Engineer: The site on cytoplasmic dynein light chain from Eimeriidae combines an oily helical face, a charged rim and an exposed strand edge. How does a small binder cover the first while satisfying the other two?

The target sequence is: MTSSQSEVDDVLRVWLASNPSVVGYVVINTDGIPIRHHEKLSRERAVHYTALLTSFCAKARQCMRELFTTDGELTTVRLRTKEGLEFITCQLISGYALIAIQNCTEKPYDNGDASQSAAPEGQEA

The starting binder, 67 residues long, is: MKEVEVIKLNFKLSEEQKKKIEDFFKELIEMIGEILEEADLIPDDVLVILETKKGKEFYYIVIFEKN

Predicted structure:
């Protein structure tokens, strides 16, 4: 019990150190309650992001399951804006969820004026 | 802001599947707009990427059309 909270803190520290583009996050437990958020996010904003993104992801998951009976289980939903901000919601194995807000300023939105229509061709993230 | 055009990238989808996905995003466009407003952004085109448990990725461009 107590070691699980310390483990979460350690995982978050390593993750943030490995991903300096992350400018916000919210960790959500199995009951849908935000239990951690980025220090640069206010509590009010973290709660609001949680409400919006978990609702969006829940509906997206429902839609995909209705469309694809064998391959419709979503694990990750990303929203990438033209300003380079990306909202990533990941379903974790423990039943927790992670919302990450990432700044990808060098290529905020590639709408197809480039050769790729935003479809990665096996290149790394 | 109900006038939404969803342009998705080339995957083999039936016309029925394309229509269902378009209707889905039309239903959720208000949520996308609210997410953008929470980040102090004006609602504008977004790229939506959906990744399944089996590792497939689906790419959708949600375009906000003005009335």
């Amino acid at each position: 019990m107590t070691s699980s909270q310390s483990e979460v803190d350690d995982v978050l520290r390593v993750w943030l150190a490995s991903n300096p583009s992350v400018v916000g996050y919210v960790v959500i437990n199995t009951d849908g309650i935000p239990i951690r958020h980025h220090e640069k996010l206010s509590r009010e904003r973290a709660v609001h992001y949680t409400a919006l993104l978990t609702s969006f992801c829940a509906k997206a998951r429902q839609c995909m399951r209705e469309l694809f009976t064998t391959d419709g289980e979503l694990t990750t939903v990303r929203l990438r804006t033209k300003e380079g901000l990306e909202f990533i919601t990941c379903q974790l194995i423990s039943g927790y969820a992670l919302i990450a807000i990432q700044n990808c300023t060098e290529k905020p939105y590639d709408n197809g004026d480039a050769s790729q229509s935003a479809a990665p061709e096996g290149q790394e993230a | 802001m109900k006038e939404v055009e969803v342009i998705k990238l080339n995957f083999k989808l039936s016309e029925e599947q394309k229509k269902k996905i378009e209707d889905f995003f039309k239903e959720l466009i208000e949520m996308i707009g609210e997410i953008l407003e929470e980040a102090d952004l004006i609602p504008d085109d977004v790229l939506v990427i959906l990744e399944t448990k089996k590792g497939k990725e689906f790419y959708y461009i949600v375009i906000f059309e003005k009335n």

Analyst: It lays its first helix across that face and pairs its second strand with the target's edge. All structures and binding outcomes here are computed, not measured.

Engineer: Do the binder substitutions Q17L and L36D together raise binding?

Analyst: They don't; predicted binding falls sharply. In the helix, L17 keeps target L67 and adds F68, while D36 loses a faint contact with target T81. Binder I35 also leaves target L53 and L79. The new charge may unsettle its hydrophobic neighbour, but neither substitution is isolated.

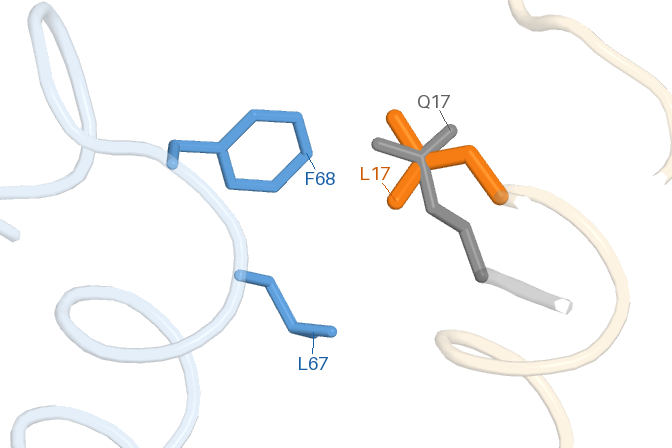
Q17L beside target L67 and F68, with the old side chain gray, the new one orange and target residues blue. Throughout, dashed lines are the polar contacts of just the one model drawn; the description keeps to bonds found in a majority of the models.

Engineer: Do K20Y and F24Y, in that helix, improve complementarity?

Analyst: Yes, predicted binding improves. Y20 retains lysine's contact with target L67, adds C63 and hydrogen-bonds to E66. Y24 gives up target A60 but hydrogen-bonds to the backbone of K59, while binder F25 settles against target A60 and C63. Tyrosine plausibly suits this border by offering both a ring and a hydroxyl. Both substitutions carry forward in the best design so far.

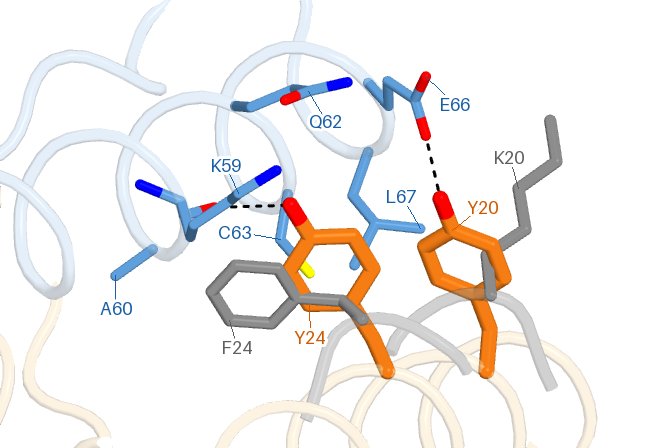
K20Y and F24Y with target K59, A60, C63, E66 and L67.

Engineer: Is binding preserved, improved or reduced following Y24L?

Analyst: Reduced, by prediction. Leucine still meets target C63 but loses K59, hydrogen bond included. It probably lacks the reach and polar tip this spot favors.

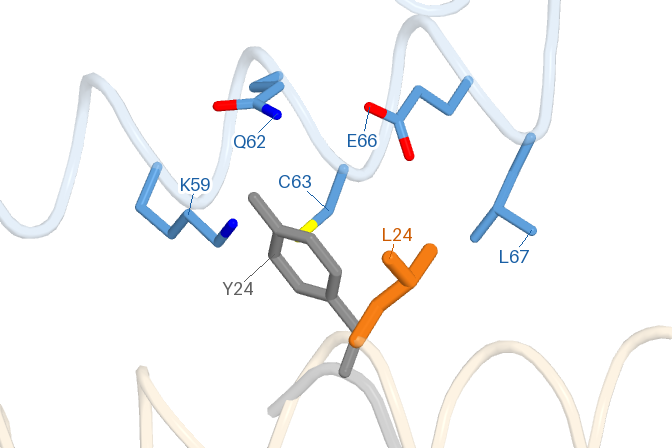
Y24L with target K59, C63 and L67.

Engineer: Does Y60F, in the third strand, hurt or help?

Analyst: It hurts predicted binding. Tyrosine only grazes target F56, and phenylalanine makes no lasting contact. Binder Y24 also loses its hydrogen bond, so the missing hydroxyl may matter indirectly, by positioning the helix.

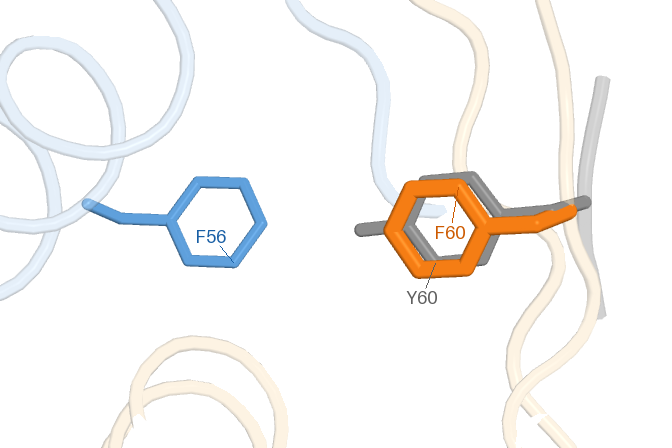
Y60F near target F56.

Engineer: Hypothetically, would L13Y make the binder worse or better?

Analyst: Worse, as modelled. This loop leucine rests against target F68, whereas tyrosine merely brushes L67. The ring may be too bulky here. Tyrosine stays out.

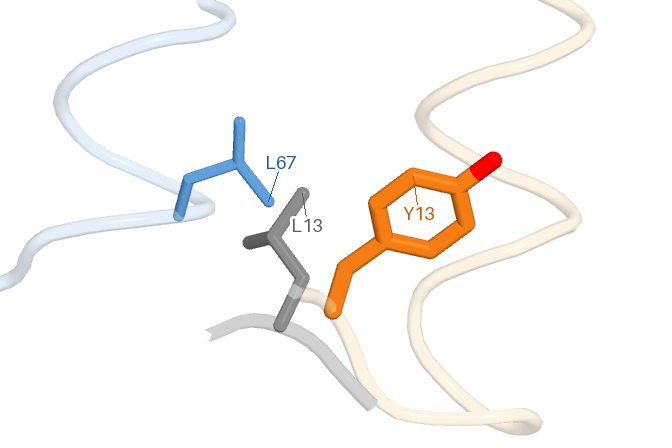
L13Y near target L67, with the old binder superimposed on the new pose.

Engineer: Before I put Y24D on the order sheet, does it hurt binding?

Analyst: Yes, binding is expected to suffer. Aspartate forms a salt bridge with target K59, but loses the backbone hydrogen bond and sits near the like-charged E66. Binder Y20 also leaves target C63 and L67. An ion pair apparently cannot replace the tyrosine.

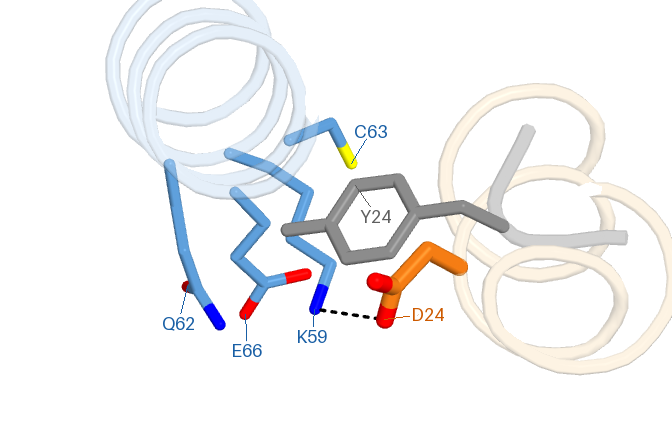
Y24D with target K59, C63 and E66.

Engineer: Do L47W and I49D, in the second strand, raise binding?

Analyst: They don't; computed binding drops steeply. Both keep their backbone hydrogen bonds, and W47 still lies against target R80. D49 trades isoleucine's packing against target R78 for a salt bridge, and the binder shifts position. Either substitution could be responsible.

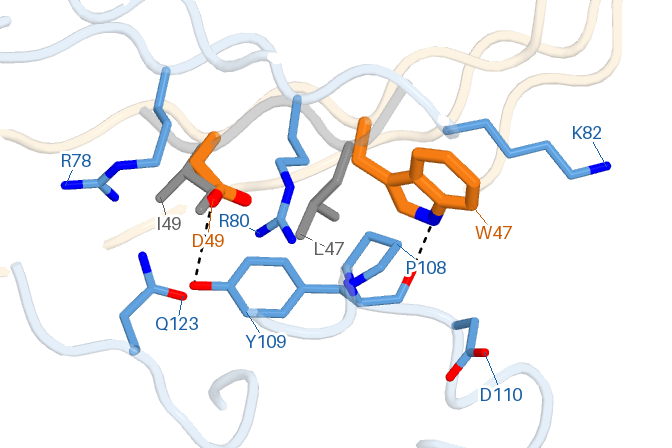
L47W and I49D with target R78, R80 and K82.

Engineer: Does M31Q improve complementarity?

Analyst: No, predicted binding is essentially unchanged. The helix methionine rests on target S55 and F56, while glutamine only skims them and K59. That contact seems dispensable, but with no gain, M31 stays.

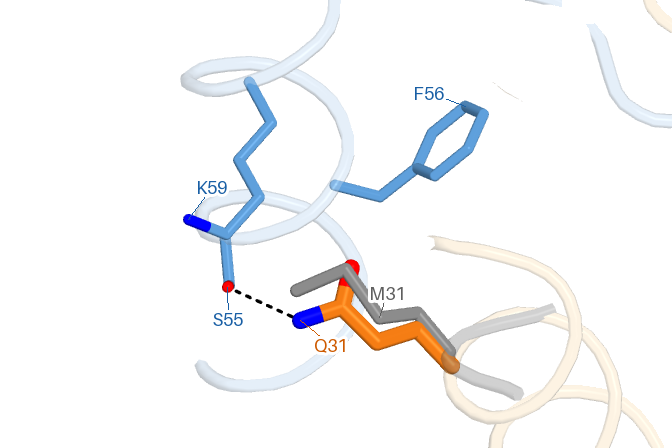
M31Q with target S55, F56 and K59.

Engineer: Is binding preserved, improved or reduced with Y24L and E38K together?

Analyst: Reduced, in the prediction. L24 again loses target K59. Late in the helix, K38 keeps hydrogen bonds to target R45 and H48 but loses glutamate's salt bridge with R45. Since Y24L alone already hurts, the cost of reversing the charge is unclear.

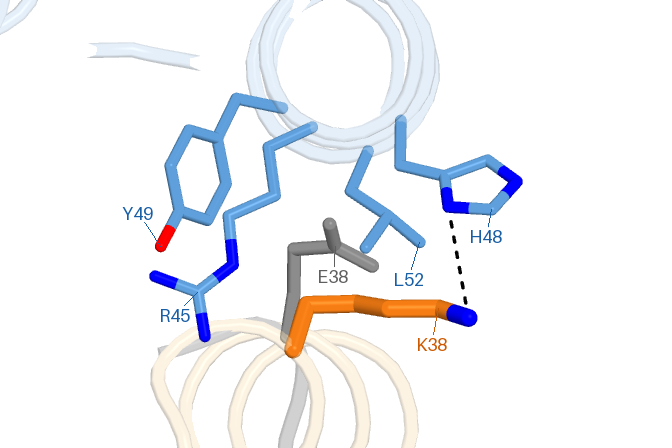
E38K with target R45, H48, Y49 and L52.

Engineer: Does L13I hurt or help?

Analyst: It helps predicted binding. Isoleucine keeps leucine's contact with target F68, and binder K56 gains one with target D71. Its branching may seat the loop better, though the contacts explain little. L13I joins the best design so far.

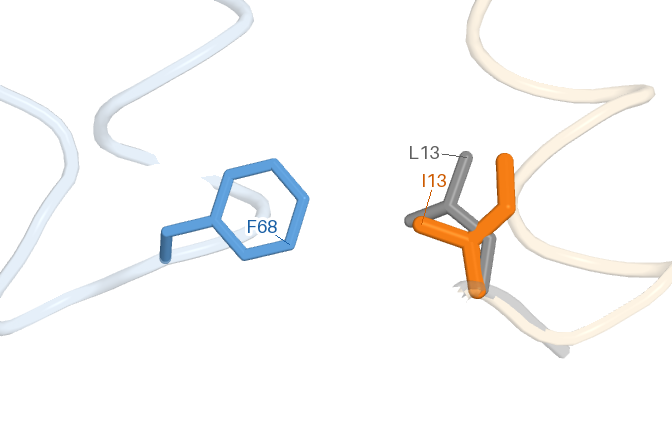
L13I beside target F68.

Engineer: Would D23S with I32T, both in the helix, make binding worse or better?

Analyst: Worse, as computed. Position 23 has no stable target contact either way. I32 sits against target F56, whereas the smaller, polar threonine only grazes F56 and L79. That is the likelier cause, though the pair cannot establish it.

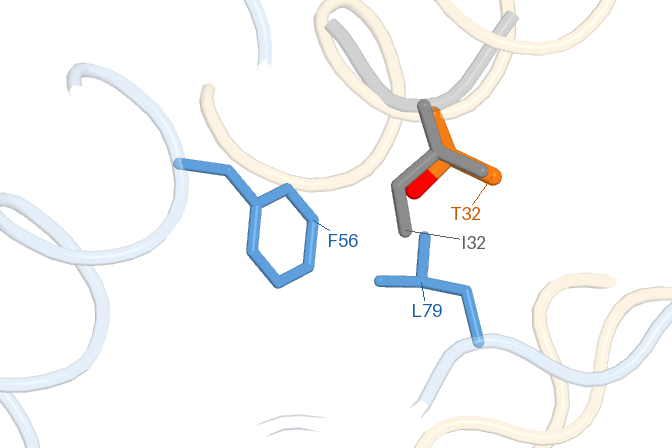
I32T with target F56 and L79.

Engineer: Before I order D44S with I49T, do they hurt binding?

Analyst: Yes, predicted binding suffers badly. In the loop, S44 moves closer to target K82 and hydrogen-bonds to E83. T49 keeps its backbone pairing with target R78 but loses the side-chain packing, which may outweigh those gains.

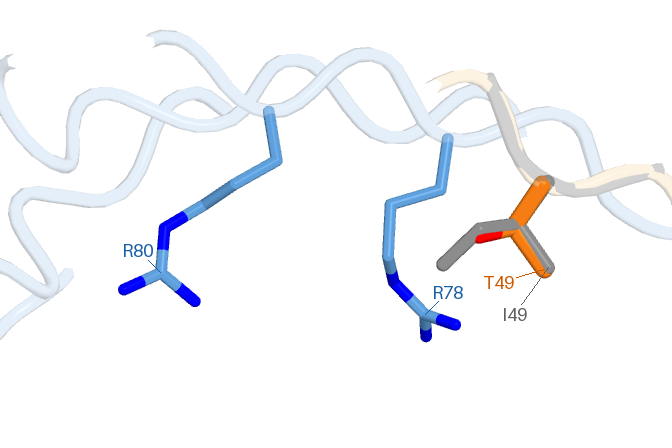
I49T with target R78 and R80.

Engineer: Does P43S with I49T raise binding?

Analyst: It doesn't; it lowers predicted binding. The loop proline makes no steady target contact, and serine only brushes target T81, K82 and E83. T49 again loses the packing against target R78, though removing proline could also loosen the loop.

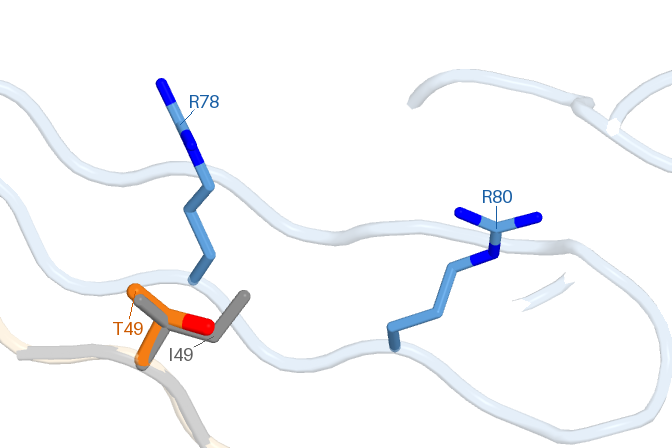
I49T beside target R78 and R80.

Engineer: Does reverting position 20 with Y20K improve complementarity?

Analyst: No, modelled binding worsens. Lysine keeps target L67 but loses C63 and the hydrogen bond to E66. This isolates a contribution from Y20, presumably through its ring and hydroxyl.

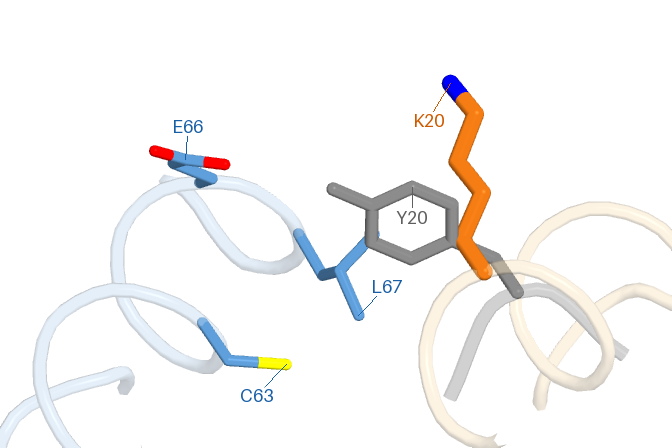
Y20K with target C63, E66 and L67.

Engineer: Is binding preserved, improved or reduced following I32T alone?

Analyst: Reduced, by prediction. Threonine again makes only faint contact with target F56, and binder F25 leaves target F56 and A60. So I32T is harmful without D23S, probably because it thins the hydrophobic centre.

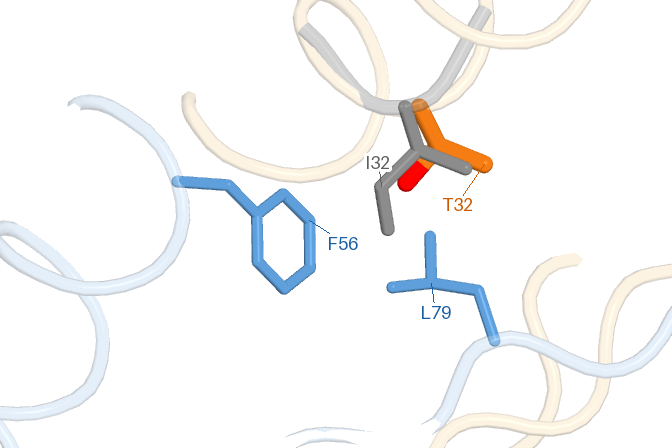
I32T beside target F56 and L79.

Engineer: Do the loop substitutions L41V and P43S hurt or help?

Analyst: They hurt predicted binding. Leucine lies against target T81 and L85, which the shorter valine scarcely reaches. S43 adds only glancing contact with target T81 and K82. Lost reach is plausible, but so is lost loop rigidity.

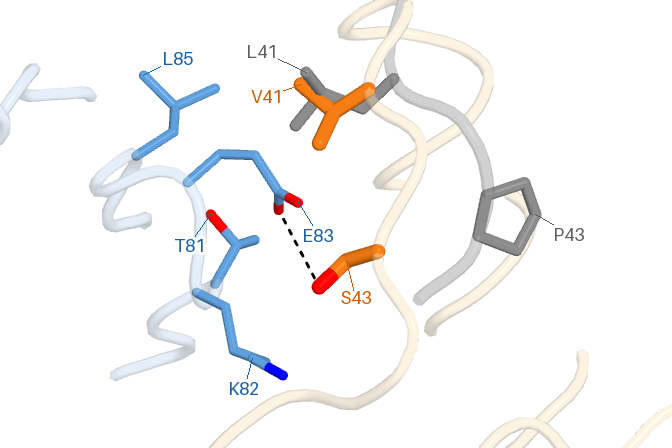
L41V and P43S with target T81, K82, E83 and L85.

Engineer: Would D45Q with I49T make the binder worse or better?

Analyst: Much worse, as modelled. In the loop, Q45 exchanges a salt bridge with target K82 for a backbone hydrogen bond. T49 again loses its packing against target R78. Every candidate that replaces I49 fares worse, which suggests it matters, although none changes it alone.

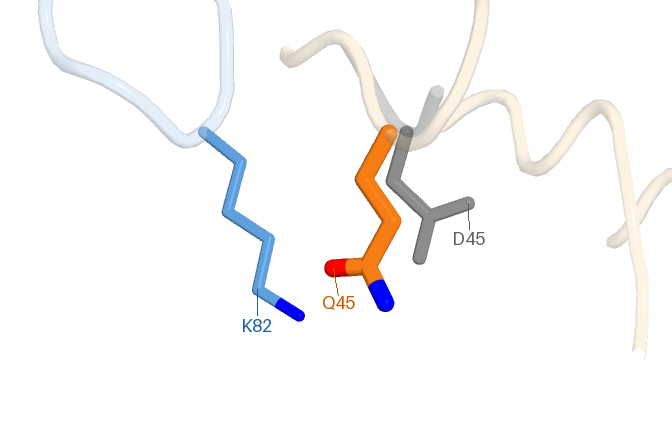
D45Q beside target K82.

Engineer: Which design is best overall?

Analyst: The one carrying L13I, K20Y and F24Y. Its interface is confidently modelled, and its predicted binding is far better than the starting binder's.

Its sequence is: MKEVEVIKLNFKISEEQKKYIEDYFKELIEMIGEILEEADLIPDDVLVILETKKGKEFYYIVIFEKN

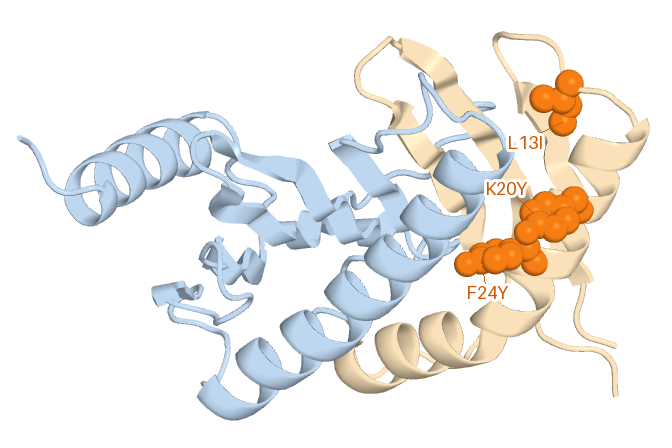
The final complex, with the target pale blue, the binder pale orange and the substituted side chains as orange spheres.

Engineer: What does this target want from a binder?

Analyst: The predictions favor a hydrophobic helix face, with binder F25, L28 and I32 over target F56, and binder I35 against target L52, L53, L79 and F87. At the border, they favor tyrosines at binder positions 20 and 24, which meet target C63 while hydrogen-bonding to E66 and the K59 backbone. Beside target F68, position 13 does best with isoleucine. Binder Y60 is worth keeping despite little direct contact, while position 31 tolerates glutamine.

Along the target's strand edge, the favored design pairs backbones through binder positions 47, 49, 51 and 53, with I49 against target R78. It also retains binder L41 against target L85, and salt bridges from binder E38 and D45 to target R45 and K82, though the evidence for these side chains comes from paired substitutions.

The predictions argue against tyrosine at 13, threonine at 32, shorter side chains at 24, and trading close packing for a salt bridge just because an opposite charge lies nearby.